Mutating a nanobody against a Micromonospora carrier domain protein

The starting design was a nanobody (VHH) that the prediction could not place reliably on its target, a carrier domain-containing protein from Micromonospora. All structures and binding effects here were computed, not measured. Numbering runs sequentially along each chain and follows no antibody scheme.

Target sequence: MDDIERAIHDFIADVLLEGEDISFDERTPLLEHRLIDSLNVEELIAFVESTYSITLSDWPHSKWETIQNMAGLIRAHSPTISGGRHAQNRRHA

Starting nanobody: QVQLVESGGGVVQAGGSLRLSCAASGSISSVHVMAWYRQAPGNVRRLVAAIFRRSGSTNYEDSVRGRFTISRDNAENTVSLQMNSLKPEDTAIYYCNVFFRSAETGRILNSWGQGTQVTVSS

Co-folded model of the target and the binder:
């Protein structure tokens, strides 16, 4: 996992699951397997949006149903990401 | 409801060190994530470092890894950022952010500090 995926993973594991021994990785569908309920989704969205300056709620769940998918959206659309891309691309459909 | 008090910013020469501190208080059952962000002029605010309460896990922006160290004092809900080997590109307003369980609502919420300026002169 890269730093973005690790940060999201750690938020889910430590904050939302509160250390419950549930195995998951960057490819695990979060809602389909009830890893996260609908209340916790709002908290996860708030974390991602505040951390990476992205409006995740503008995409349907199918675009970010895994940590890997979320990280992909962040890399493509977040103005905070450096790493050889122009991070000033704005979200437009 | 929740107050964040930041301190430790200032002006320093390249190669120098600073230590930032942030204390959270108010209607808090528990503090789960404490983090530092920074915003340079004309740029968006971005994560510098975060520390998680349960695991003690830390996350760092690549450009500060090995130079900055985040730490927390769980008894006082205080997070610190030790910044060593400072460079002019570290110049920014540094913001404290916490994710906490509200004593009033039981929900996980976040709060931001007012920001503290760090200026590194070459």
């Amino acid at each position: 996992m890269d730093d973005i995926e690790r940060a999201i993973h750690d938020f889910i594991a430590d904050v939302l699951l509160e250390g419950e021994d549930i195995s998951f990785d960057e490819r695990t569908p979060l809602l389909e397997h009830r890893l996260i309920d609908s209340l916790n989704v709002e908290e996860l969205i708030a974390f991602v949006e505040s951390t990476y300056s992205i409006t995740l709620s503008d995409w349907p769940h199918s675009k970010w149903e895994t940590i890997q998918n979320m990280a992909g959206l962040i890399r493509a659309h977040s103005p905070t990401i450096s790493g050889g891309r122009h991070a000033q691309n704005r979200r437009h459909a | 409801q929740v107050q964040l008090v930041e301190s430790g910013g200032g002006v320093v020469q390249a190669g120098g060190s600073l230590r930032l501190s942030c204390a959270a208080s108010g209607s808090i059952s528990s503090v789960h994530v404490m983090a530092w962000y920074r915003q340079a002029p004309g740029n968006v605010r971005r994560l510098v470092a975060a520390i998680f309460r349960r695991s003690g896990s830390t996350n760092y922006e690549d450009s500060v890894r090995g130079r900055f160290t985040i730490s927390r004092d769980n008894a006082e809900n205080t997070v610190s950022l030790q910044m060593n080997s400072l460079k002019p590109e570290d110049t920014a307003i540094y913001y404290c952010n916490v994710f906490f369980r509200s004593a009033e609502t039981g929900r996980i919420l976040n709060s931001w500090g007012q920001g503290t300026q760090v200026t590194v002169s070459s």

The first variant changed CDR3: R to N at position 101, R to V at position 107 and I to K at position 108. Without a dependable pose, the old residues had no assignable contacts. It scored below the start and also lacked a settled pose, leaving the loss unexplained.

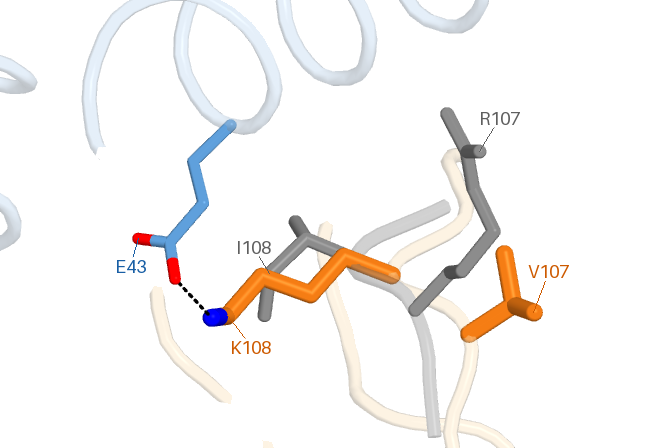
I to K at position 108 and R to V at position 107 near target E43, the old binder overlaid on the new pose, with old side chains gray, new ones orange and target residues blue. Here and below, any dashes link polar atoms that lie close in one sampled model; the text follows the consensus of the predictions, so the two can differ.

Next came S to Y at position 55 in CDR2 with N to A at position 110 in CDR3. The pair came out behind in the prediction, with the placement still uncertain.

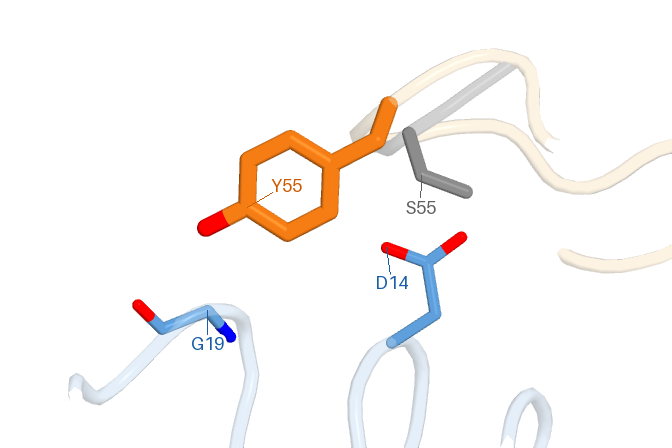
S to Y at position 55, with target D14 and G19.

R to Y at position 54 in CDR2 was combined with I to D at position 108. This shift toward negative charge was expected to reduce affinity, and no trustworthy contacts emerged to say why.

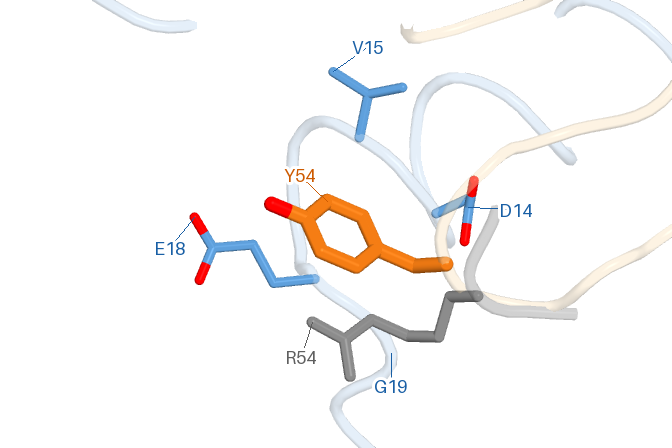
R to Y at position 54, with target D14, V15, E18 and G19.

Another variant carried S to Y at position 57 in CDR2, R to N at position 101 and I to L at position 108. The modelled interaction got weaker, and the binding mode stayed unresolved.

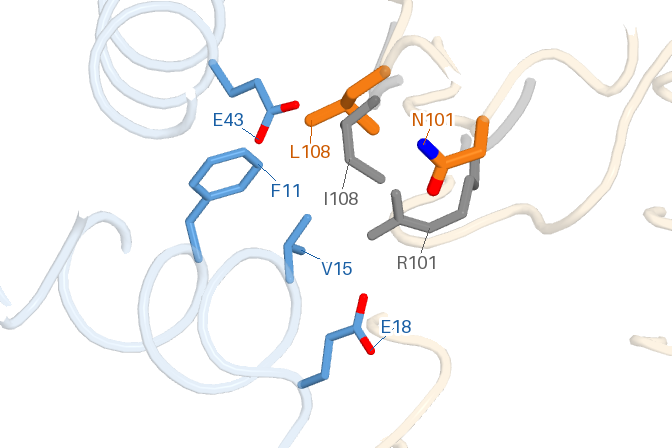
I to L at position 108 and R to N at position 101, with target F11, V15, E18 and E43.

F to V at position 52 replaced a CDR2 aromatic ring with a small branched side chain. It scored below the start, again without a reliable pose.

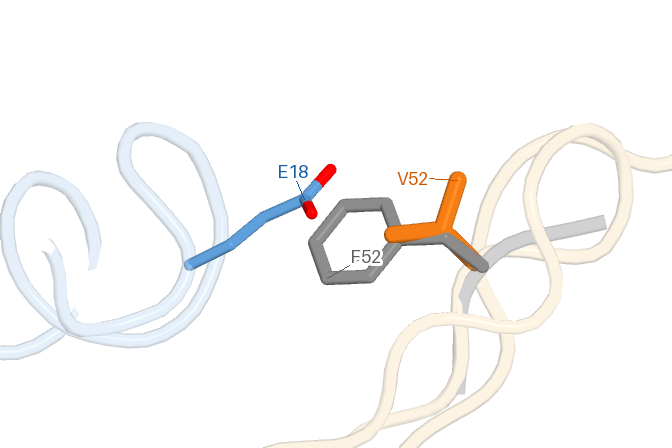
F to V at position 52 near target E18, the old binder overlaid on the new pose.

F to W at position 52 enlarged the ring instead. This too came out behind in the prediction. Phenylalanine may have been the better size, though the placement was too doubtful to confirm that.

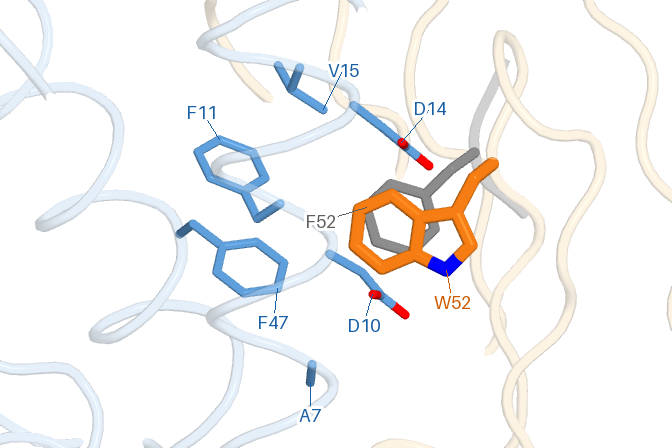
F to W at position 52, with target D10, F11, D14 and V15.

F to Y at position 52 was tried with two CDR3 mutations, F to I at position 99 and I to R at position 108. The combination was expected to reduce affinity and gave no interpretable interface.

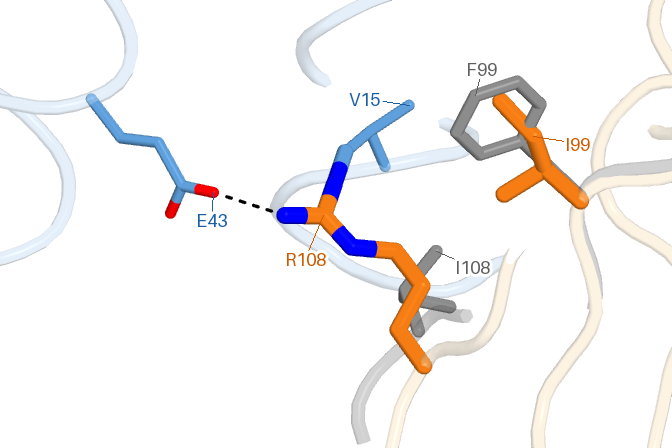
I to R at position 108 and F to I at position 99 near target V15 and E43, the old binder overlaid on the new pose.

On its own, I to F at position 108 exchanged an aliphatic side chain for an aromatic one. The modelled interaction weakened, for reasons the uncertain pose could not reveal.

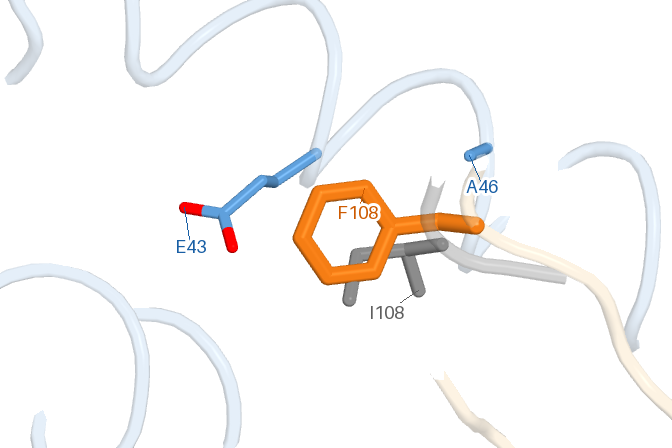
I to F at position 108 near target E43 and A46, the old binder overlaid on the new pose.

S to R at position 55, F to H at position 99 and R to V at position 107 went in together. The variant scored below the start, which remained the running best, and found no definite site.

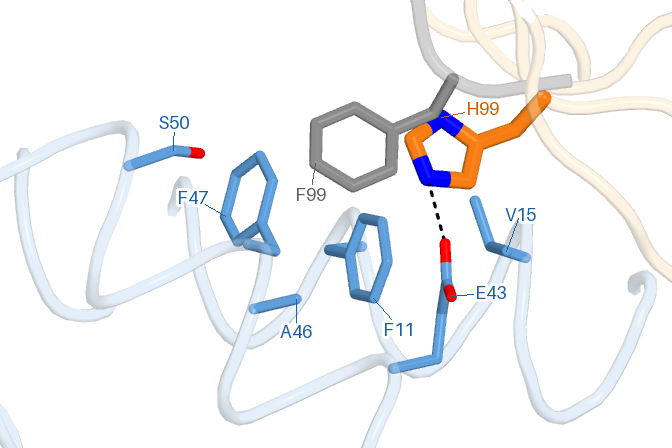
F to H at position 99, with target F11, A46 and F47.

The next pair was F to W at position 99 and R to Y at position 101, neither old residue having known contacts. It came out ahead in the prediction and became the running best, now with a credible pose. Binder W99 lay against target F11, A46 and F47, while binder Y101 hydrogen bonded to the backbone of target V15 and rested on target E18. The broad indole plausibly anchored CDR3 on a hydrophobic patch between helices, although this variant could not separate the two mutations.

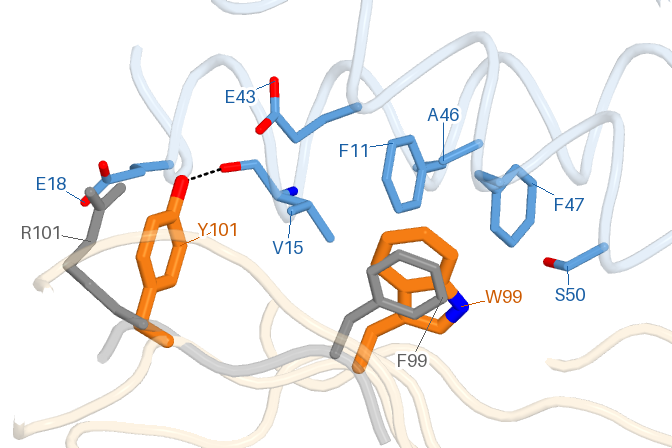
F to W at position 99 and R to Y at position 101, with target F11, V15, E18, A46 and F47.

On that background came R to I at position 54. The arginine had touched target D14, E18 and G19, hydrogen bonding to the E18 backbone and, through its own backbone, to D14. The mutation was expected to enhance affinity and was kept. Isoleucine retained the packing and the backbone bond to D14, while binder V44 gained contact with target S53, and binder W99 with target E43. Despite the acidic surroundings, compact packing apparently served this position better than a flexible positive charge.

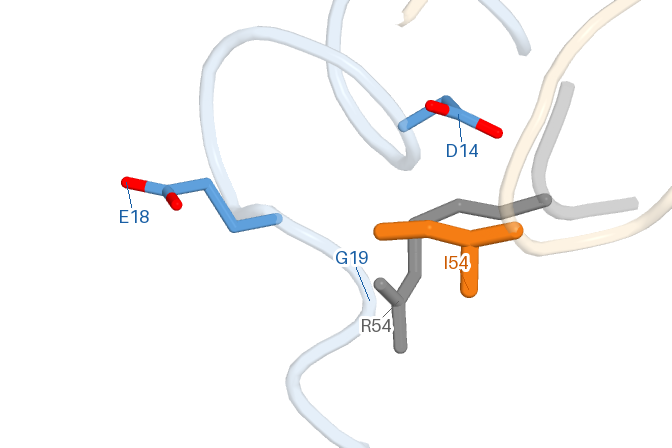
R to I at position 54, with target D14, E18 and G19.

The following variant combined V to I at position 33 in CDR1, I to R at position 54 and I to L at position 108. Binder V33 had only grazed target F11 and V15, I54 had sat against target D14, E18 and G19, and I108 against target V15 and E43. It scored far below the running best. Binder I33 pressed on target F11, V15 and F47, and L108 kept the old partners, but R54 held only target E18. Hydrogen bonding to target D14 shifted from binder H32 to S55, and framework contacts with target S53 disappeared. Restoring arginine probably contributed, though the blame could not be divided.

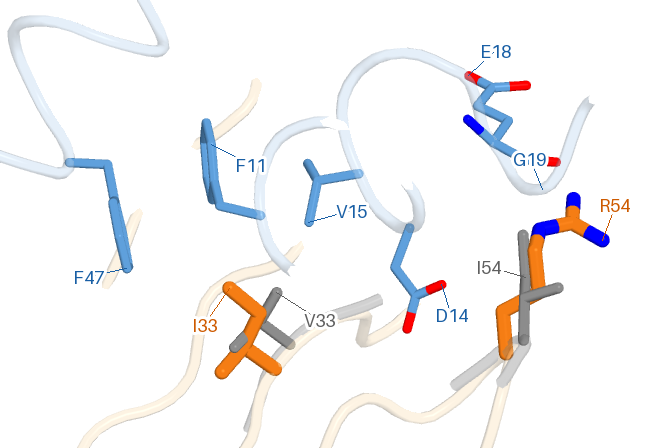
I to R at position 54 and V to I at position 33, with target F11, D14, V15, E18, G19 and F47.

F to E at position 52 was paired with R to Y at position 53. The phenylalanine had covered target D10, F11 and D14, and the arginine's backbone had hydrogen bonded to target D14. The modelled interaction got much weaker, and the nanobody lost its defined placement. A carboxylate between two target aspartates would likely be repelled, besides sacrificing the ring's packing, but the tyrosine may also have mattered.

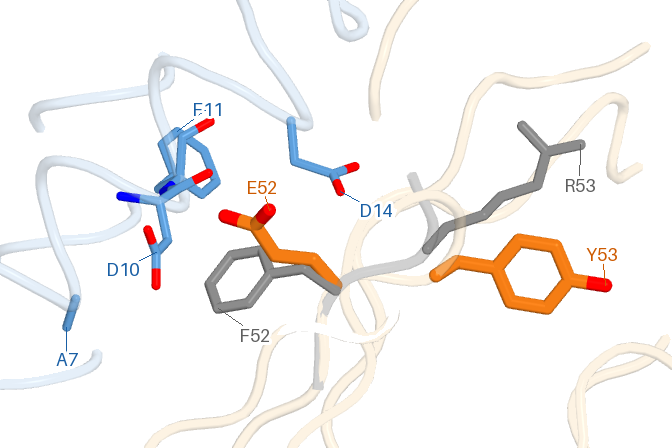
F to E at position 52 and R to Y at position 53, overlaid on the earlier design's pose, with target A7, D10, F11 and D14.

V to I at position 33 was then made alone, where valine had just brushed target F11 and V15. It came out behind in the prediction. Isoleucine made fuller contact with both residues, so the contacts did not explain the loss; perhaps the extra carbon crowded the interface.

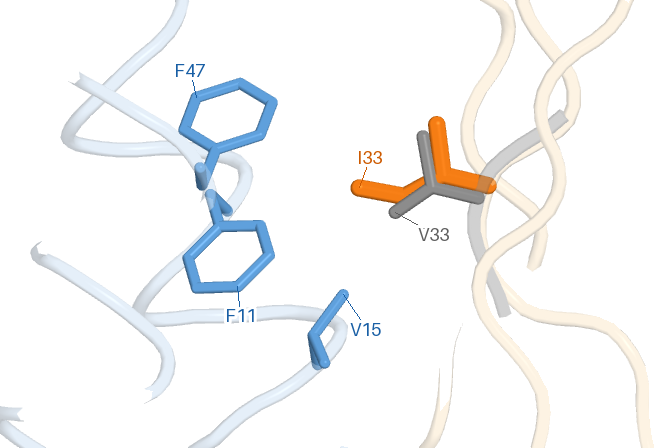
V to I at position 33, with target F11, V15 and F47.

Next were H to N at position 32 in CDR1, Y to R at position 101 and N to E at position 110. The histidine had hydrogen bonded to target D14, the tyrosine to target E18 and the V15 backbone, and the asparagine had no consistent partner. This variant scored above the running best and replaced it. Binder N32 leaned on target V15, R101 kept the backbone bond and formed a salt bridge with target E18, and E110 hydrogen bonded to target S50.

Elsewhere, binder V33 settled against target F11, while binder S55 and the I108 backbone gained hydrogen bonds to target D14 and E43, respectively. The framework let go of target S53, and binder R53 lost its backbone bond to target D14. The new polar pairings may have outweighed those losses, but no single mutation could be credited.

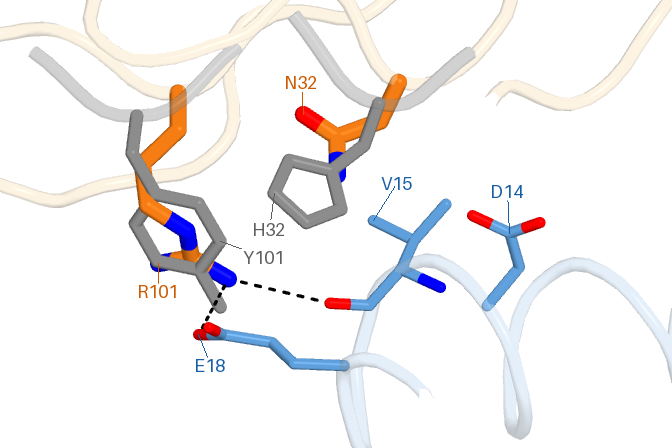
Y to R at position 101 and H to N at position 32, with target D14, V15 and E18.

N to F at position 32, R to I at position 53 and W to F at position 99 followed. The asparagine had touched target V15, the arginine had skimmed target D14, and the tryptophan had covered target F11, A46 and F47. The set was expected to reduce affinity sharply. Both phenylalanines kept their predecessors' partners, while I53 made no lasting contact. Binder I54 lost target G19 and its backbone bond to D14, and binder I108 its backbone bond to target E43. The altered side chains may have displaced neighboring loop backbones.

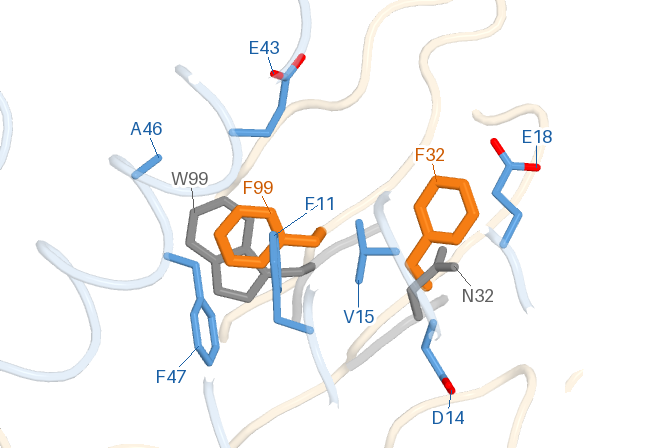
W to F at position 99 and N to F at position 32, with target F11, V15, A46 and F47.

I to L at position 108 was made singly. The isoleucine had contacted target V15 and E43, with a backbone hydrogen bond to the latter. The modelled interaction got stronger, and the mutation was kept. Leucine gave up that bond but added target F11 to its packing. Binder W99 released F11, and binder R101 moved its salt bridge from target E18 to E43. Leucine's different branching probably fitted this patch better, a benefit that companion mutations or a different background could have hidden in the two earlier variants containing it.

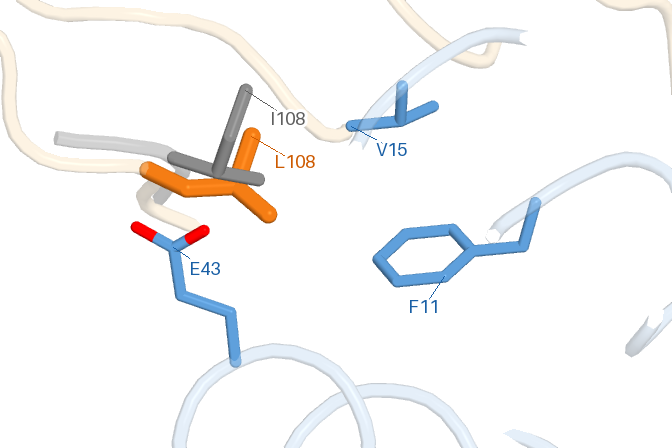
I to L at position 108, with target F11, V15 and E43.

That variant was the overall best, far ahead of the start in the prediction and with a confidently modelled interface. It carried N32, I54, W99, L108 and E110, with position 101 back at its original arginine.

Final nanobody: QVQLVESGGGVVQAGGSLRLSCAASGSISSVNVMAWYRQAPGNVRRLVAAIFRISGSTNYEDSVRGRFTISRDNAENTVSLQMNSLKPEDTAIYYCNVWFRSAETGRLLESWGQGTQVTVSS

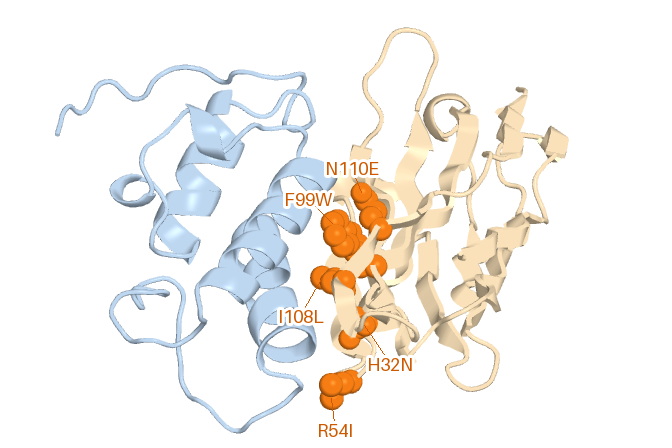
The final complex, with the target pale blue, the binder pale orange and side chains that differ from the start as orange spheres.

The predictions favored covering the target's hydrophobic patch of F11, V15, A46 and F47 with a large aromatic at binder position 99, leucine at 108, phenylalanine at 52 and a small valine at 33. Around that patch, they favored a compact hydrophobe at 54 and polar partners: binder S55 and the I54 backbone for target D14, R101 for target E43, and E110 for target S50. Unmutated binder S57, T58 and R65 extended the interface to target D10, R6 and D3, respectively. They disfavored replacing F52, enlarging V33, restoring arginine at 54, and combinations that broke the backbone bond from position 54 to target D14.